# A minibinder against a Spiroplasmavirus-related protein

The target was a Spiroplasmavirus-related protein from Spiroplasma, or possibly one domain of it. The site combined a helical stretch with neighboring loops, where phenylalanines lay among basic and polar side chains.

Target sequence: MGFFSKVVYKFHRTKHKRNKKYYLLKNRKTLTVNSIPQDINIHVIKNFREKFTSLIQPNDITMKDGYLLRKVRGFNSFGIFYQLDVIFCNKNFEVIQTIQNFGPQKISHYFPQCYFVYCLAPGMINFLNIKPNDILRII

Starting binder, 88 residues: DKELTDMQIEFNIKAVKIFVKDGEEKLLEKVLEKFLKYSAPEWTNESLRKYLEELEKVRKKTDKEWAIKILEKYKKKIEEVIKKKEKE

This is the structural model for those sequences.
Amino acid sequence: MGFFSKVVYKFHRTKHKRNKKYYLLKNRKTLTVNSIPQDINIHVIKNFREKFTSLIQPNDITMKDGYLLRKVRGFNSFGIFYQLDVIFCNKNFEVIQTIQNFGPQKISHYFPQCYFVYCLAPGMINFLNIKPNDILRII
Amino acid sequence: DKELTDMQIEFNIKAVKIFVKDGEEKLLEKVLEKFLKYSAPEWTNESLRKYLEELEKVRKKTDKEWAIKILEKYKKKIEEVIKKKEKE
Repeated sequence: MGFFSKVVYKFHRTKHKRNKKYYLLKNRKTLTVNSIPQDINIHVIKNFREKFTSLIQPNDITMKDGYLLRKVRGFNSFGIFYQLDVIFCNKNFEVIQTIQNFGPQKISHYFPQCYFVYCLAPGMINFLNIKPNDILRII
Repeated sequence: DKELTDMQIEFNIKAVKIFVKDGEEKLLEKVLEKFLKYSAPEWTNESLRKYLEELEKVRKKTDKEWAIKILEKYKKKIEEVIKKKEKE
């Protein structure tokens, strides 16, 4: 993946649909995989309390919902008693590691380059074919 | 693993402290009820007693009657789990 591809992508988003940028900001919680929107609402977790109320307290996670933690280099499922698909991304939104069926009450390895962690329903990594170097963003 | 269990205790007690401080009665009950339902049956009595020590520290530091009642309620329930396991 070269520099030209990233530049063309950004240029395409901003130039061809001025009002699309504003519209996408109104829907900024939708997961995209390599710029392709998915039918998944991403809930941004900003602190410990939000993690508890959105991931830990509930008894399951649906296929239509996902969660994003920012400024983290790992993930723990303490207090969670269901399985998750977990995706680790760097500051450039690139997938560096995936873990399918991350179990309850565990802590992941430390990933020095990680900055974003996505939690999806089990099986969603395979269903969406999410692999290292894919770009995950929210709109 | 003793190290992993210590981390789980620390995480749980952090939630307990926040919910007591912020007046979150329902969330406090939920974190304690989930511990009782999903963690307590699987933990050793040594680990359960360690958790109870940390809960007692929280109980002693708050003067909020609602929180004290909830913490004492679940302390007793966890003590019952310990007693049941000792008889087995």

Every structure and outcome here was computed, and none rests on a binding measurement.

## Candidate 1

The first mutation put threonine in place of Phe11, a residue of binder helix 1 that rested against target Phe48, Ile56 and Phe78. The predicted effect was strongly negative. No reliable binding pose emerged, probably because threonine was too small to span that hydrophobic patch.

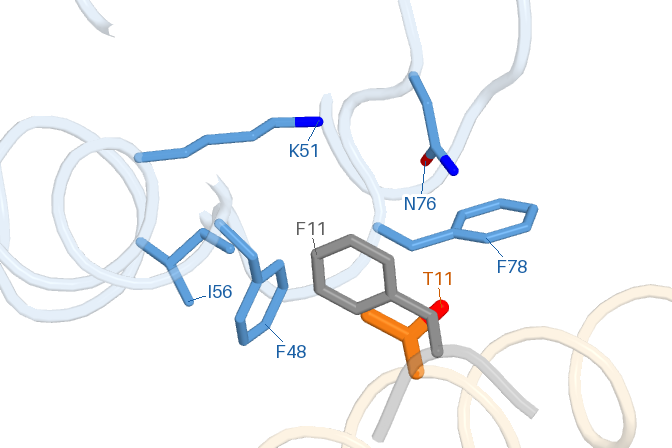
Threonine (orange, new) in place of Phe11 (gray, old), with target residues including Phe48, Ile56 and Phe78 in blue. Dashes in these pictures mark polar contacts in a single prediction; the text follows the consensus of the predictions, so the two can differ.

## Candidate 2

Binder helix 2 received glutamine in place of Lys34, which touched target Phe81 and hydrogen-bonded to Asn59 and the backbone of Ile56, Gln57 and Pro58. The modelled interaction got weaker. The binder's placement became uncertain; a shorter, neutral amide presumably could not replace an ammonium group among those acceptors.

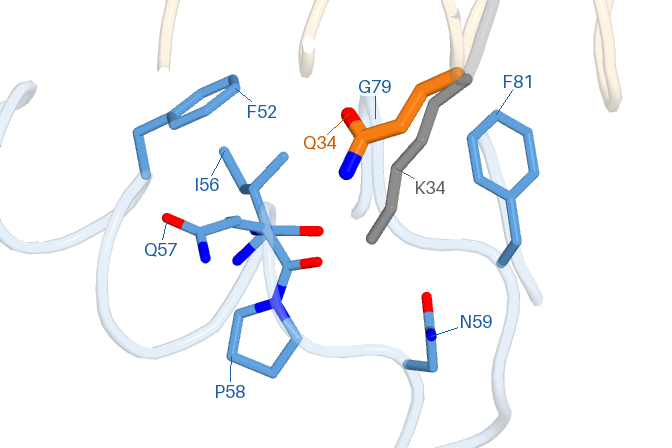
Glutamine in place of Lys34, laid onto the earlier pose near target Ile56, Gln57, Pro58 and Asn59.

## Candidate 3

Next came tyrosine in place of Phe11, the ring lying against target Phe48, Ile56 and Phe78. This candidate was predicted to bind better and became the running best. Tyrosine kept both phenylalanine contacts, exchanged Ile56 for target Asn76 and hydrogen-bonded to target Lys51. Its hydroxyl apparently suited the polar rim of the patch.

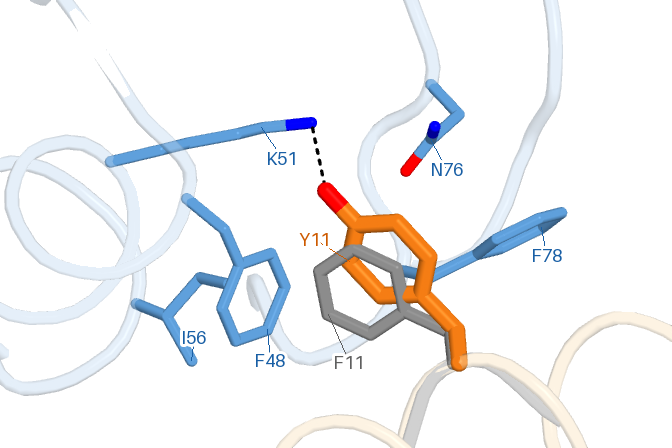
Tyrosine in place of Phe11, with target Phe48, Lys51, Asn76 and Phe78.

## Candidate 4

Glycine in place of Tyr11 removed the side chain that met target Phe48, Lys51, Asn76 and Phe78. It came out far behind in the prediction. There was no dependable pose, which could reflect both the missing ring and a more flexible helix.

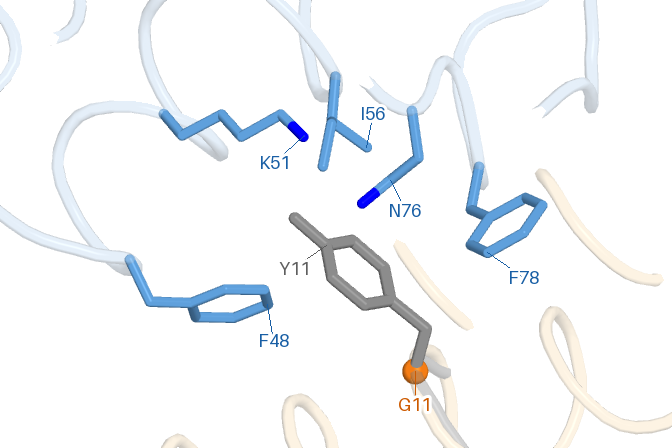
Glycine in place of Tyr11, laid onto the earlier pose near target Phe48, Lys51 and Phe78.

## Candidate 5

Helix 1 took leucine in place of Met7, tyrosine in place of Lys14 and isoleucine in place of Ala15. The methionine had touched target Phe78, and the other two Phe48. The combination was computed to be unfavorable. Leu7 and Ile15 kept those partners, while Tyr14 found no stable contact. Crowding at position 15 was conceivable, but no mutation could be singled out.

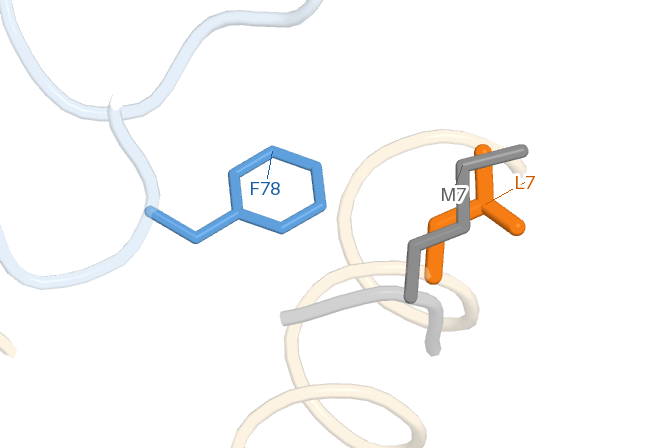
Leucine in place of Met7, beside target Phe78.

## Candidate 6

A binder loop received aspartate in place of Glu24, which lay against target Arg49 and formed a salt bridge with it. The modelled interaction got stronger, and the mutation joined the running best. Only the salt bridge remained, and the shorter side chain may have formed it with less loss of freedom.

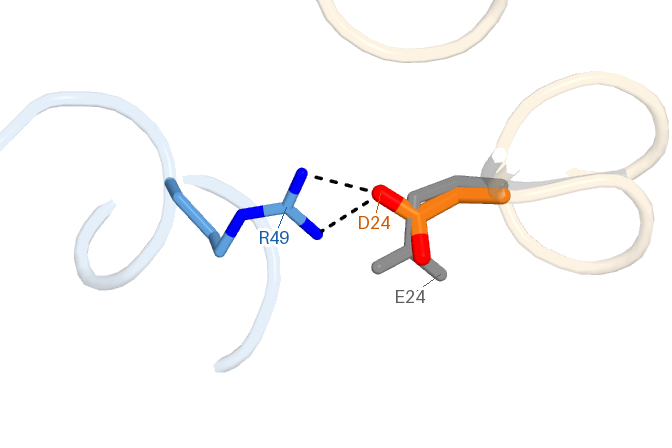
Aspartate in place of Glu24, beside target Arg49.

## Candidate 7

This candidate had leucine in place of Lys30, a helix 2 residue touching target Gln57. Predicted binding was essentially unchanged, so the running best kept lysine. Leucine reached target Phe52 as well as Gln57, but the extra contact brought no evident benefit.

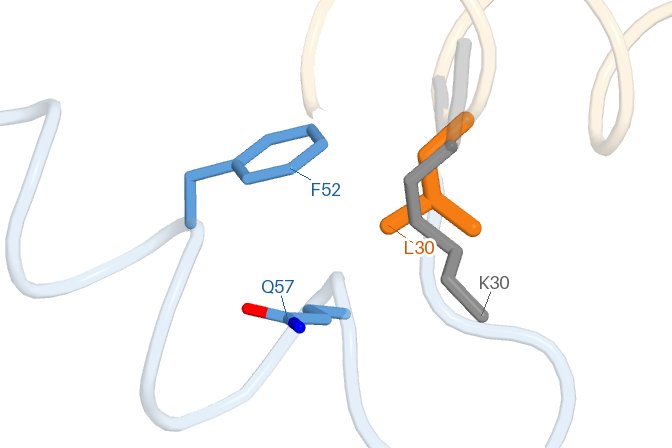
Leucine in place of Lys30, with target Phe52 and Gln57.

## Candidate 8

Leucine in place of Lys30 returned, alongside isoleucine in place of Asn12 in helix 1 and glutamine in place of Phe35 in helix 2. Of the old residues, only Lys30 consistently touched the target, at Gln57. The predicted effect was strongly positive, and all three entered the running best.

Leu30 again met target Phe52 and Gln57. Ile12 brushed target Gly79, while Gln35 grazed Gly79, Phe81 and Gln105. Target Gln105 also gained packing from binder Gln8 and a hydrogen bond from binder Ser39. The binder may have settled better against these loops. Leucine alone had made little difference, but the individual contributions here remained unresolved.

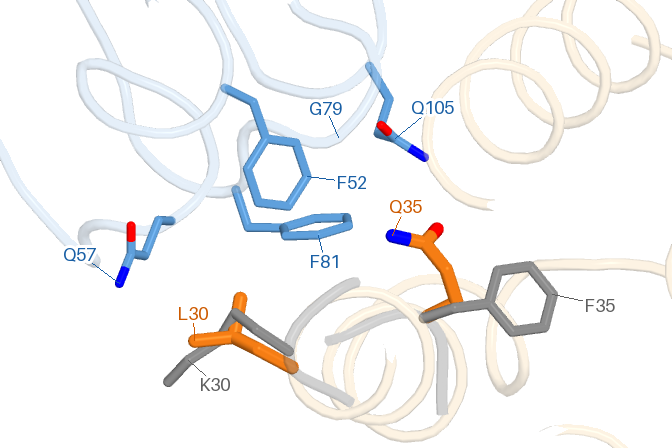
Leucine in place of Lys30 and glutamine in place of Phe35, with target Phe52, Gln57, Gly79, Phe81 and Gln105.

## Candidate 9

Glutamine in place of Asp24 altered the loop residue salt-bridged to target Arg49. The candidate was predicted to bind much worse. It could not be placed with confidence, suggesting that the negative charge helped position the binder.

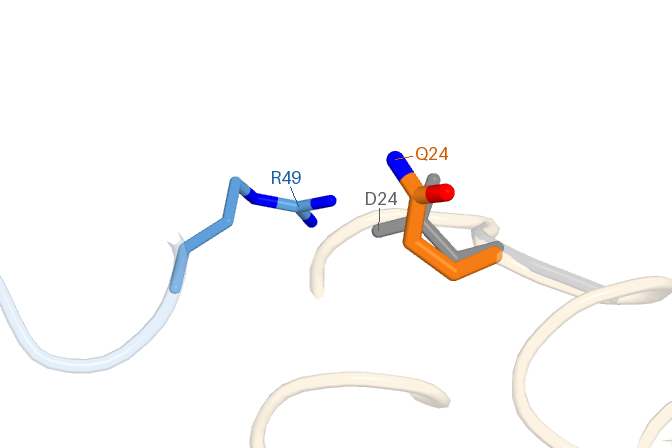
Glutamine in place of Asp24, laid onto the earlier pose near target Arg49.

## Candidate 10

Tryptophan in place of Tyr38 enlarged the helix 2 ring resting on target Phe81. It came out behind in the prediction. The contact persisted, leaving the reason unclear, though the bulkier ring perhaps fitted less well.

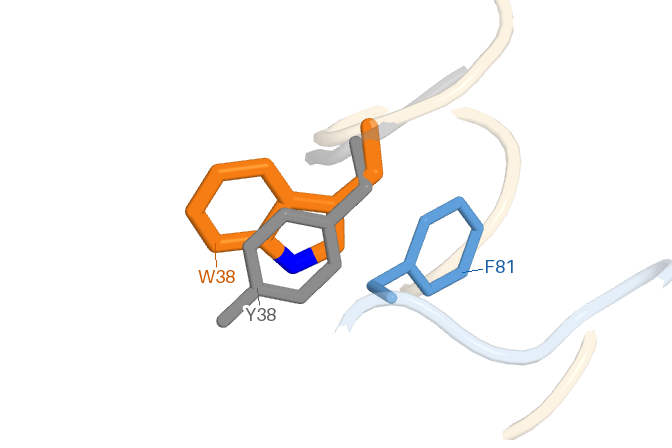
Tryptophan in place of Tyr38, beside target Phe81.

## Candidate 11

Helix 2 next took valine in place of Leu36, which had no consistent target contact. This was computed to be highly unfavorable, and no trustworthy pose was found. Interface contacts offered no explanation; the smaller, beta-branched valine may have disturbed the binder's own fold.

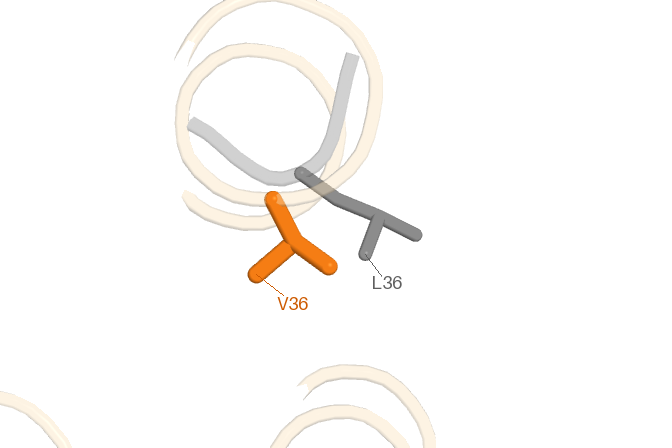
Valine in place of Leu36, laid onto the earlier pose with no target residue close enough to draw.

## Candidate 12

Leucine in place of Tyr38 offered target Phe81 an aliphatic partner instead of an aromatic one. The modelled interaction got much weaker. Leucine still touched Phe81, but binder Ala15 lost contact with target Phe52. Tyrosine's particular shape may have helped seat the whole binder.

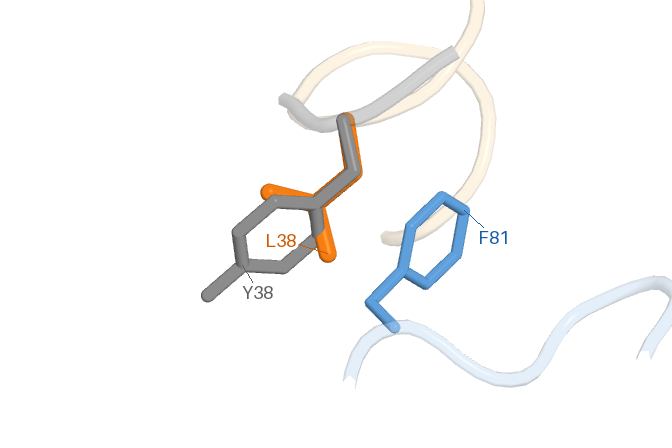
Leucine in place of Tyr38, beside target Phe81.

## Candidate 13

Helix 1 received glycine in place of Gln8, which lay against target Phe78 and Gln105 and hydrogen-bonded to the latter's backbone. The predicted effect was large and negative. Glycine only skimmed Phe78, so the likely costs were lost packing, the missing hydrogen bond and a looser helix.

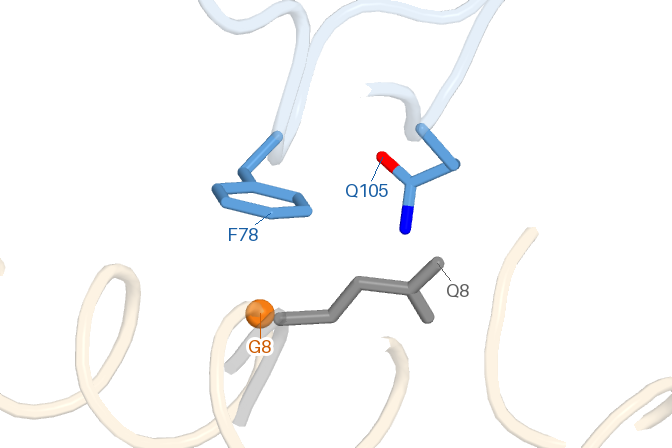
Glycine in place of Gln8, with target Phe78 and Gln105.

## Candidate 14

Asparagine in place of Tyr11 changed the residue contacting target Phe48, Lys51, Asn76 and Phe78. This candidate fell far behind in the prediction. Asparagine retained only Phe78, adding a hydrogen bond to its backbone that apparently could not make up for an aromatic ring's reach.

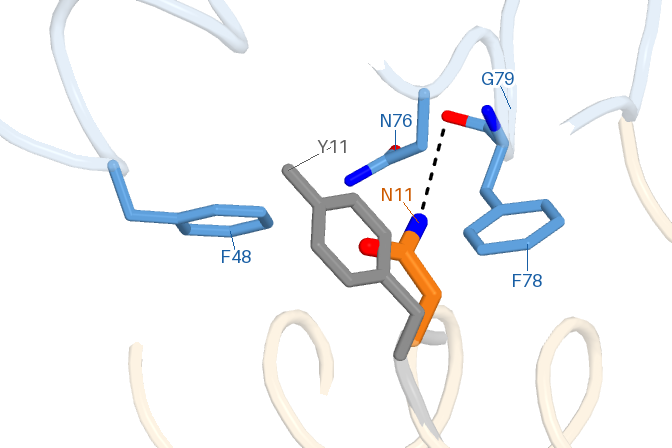
Asparagine in place of Tyr11, with the old binder laid onto the new pose near target Phe48, Asn76 and Phe78.

## Candidate 15

This candidate combined histidine in place of Phe19, valine in place of Asp24 and arginine in place of Gln35. On the target, the old residues had respectively contacted Phe52, paired with Arg49, and brushed Gly79, Phe81 and Gln105. Predicted binding was far worse, with no well-defined pose. Losing the acid was a plausible cause, given candidate 9, but either other mutation could have contributed.

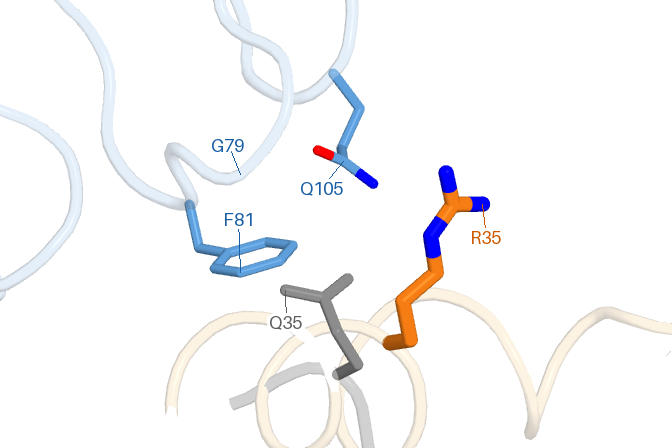
Arginine in place of Gln35, laid onto the earlier pose near target Gly79, Phe81 and Gln105.

## Candidate 16

Glycine in place of Ile18 removed a helix 1 side chain lying against target Phe48. The mutation was computed to be strongly unfavorable. The binder had no convincing placement, probably because glycine sacrificed both hydrophobic cover and helix stability.

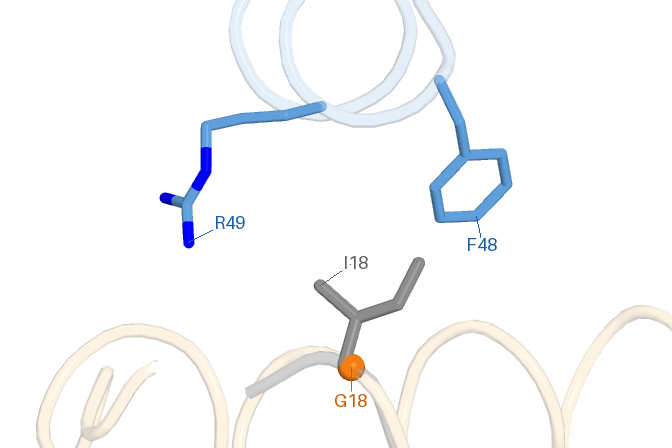
Glycine in place of Ile18, laid onto the earlier pose near target Phe48 and Arg49.

## Candidate 17

Glutamate in place of Asp24 and phenylalanine in place of Gln35 restored two starting residues, together with lysine in place of Glu53 in binder helix 3. Asp24 had paired with target Arg49, Gln35 had grazed target Gly79, Phe81 and Gln105, and Glu53 had no lasting target contact. The modelled interaction got far weaker.

Glu24 kept the salt bridge, Phe35 rested on Gly79, and Lys53 found no regular target partner. Binder Tyr11 gained target Ile56, while binder Ala15 lost target Phe52. Undoing parts of earlier gains probably mattered, though the three effects were not separated.

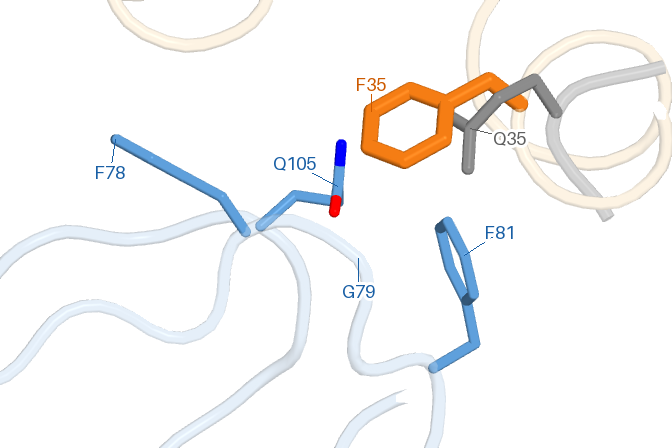
Phenylalanine in place of Gln35, with target Phe78, Gly79, Phe81 and Gln105.

## Candidate 18

Tyrosine in place of Lys14, which touched target Phe48, now appeared alone. It came out about level in the prediction and was not carried forward. Tyrosine kept Phe48, reached target Tyr9 and hydrogen-bonded to target His12, but binder Ala15 lost target Phe52, perhaps offsetting those additions.

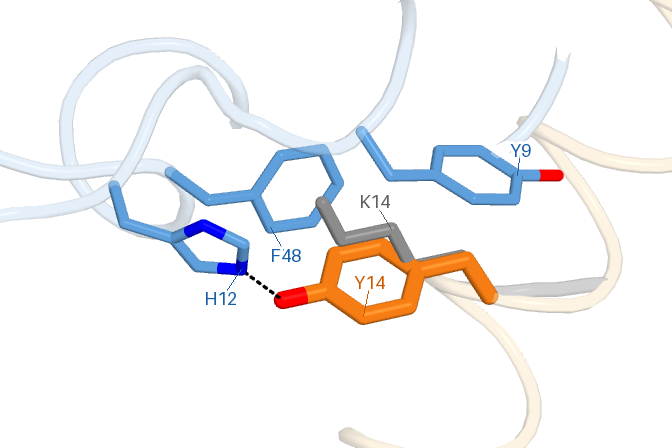
Tyrosine in place of Lys14, with the old binder laid onto the new pose near target Tyr9, His12 and Phe48.

## The resulting design

Candidate 8 was the overall best, with a confidently modelled interface and far better predicted binding than the start. It carried Tyr11, Ile12, Asp24, Leu30 and Gln35.

Final binder: DKELTDMQIEYIIKAVKIFVKDGDEKLLELVLEKQLKYSAPEWTNESLRKYLEELEKVRKKTDKEWAIKILEKYKKKIEEVIKKKEKE

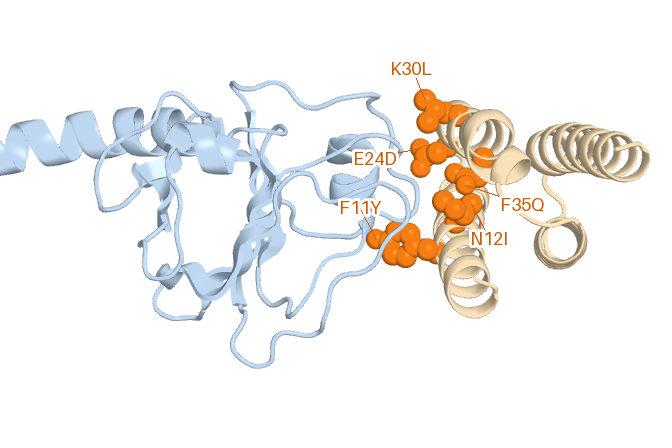
The final complex, with the target pale blue, the binder pale orange and side chains that differ from the start as orange spheres.

## What this target wants

The predictions favored covering the target's phenylalanines with well-fitted side chains. Binder position 11 needed an aromatic ring against target Phe48 and Phe78, preferably tyrosine, which also reached Lys51. Binder Ile18 added cover on Phe48, and Tyr38 suited target Phe81 better than tryptophan or leucine did. Binder Ala15, Phe19, Leu30 and Val31 gathered around target Phe52.

The favored polar contacts were binder Gln8 at target Gln105, binder Lys34 along target Ile56 to Asn59, and an acid at position 24, preferably aspartate, opposite target Arg49. Binder Ile12, Leu30 and Gln35 were favored as a set.

The predictions argued against small residues at binder position 11, glycine at 8 or 18, and glutamine in place of either Asp24 or Lys34. They also favored keeping Leu36 over valine despite its lack of a steady target contact, whereas added contacts at 14 or 30 did not by themselves improve predicted binding.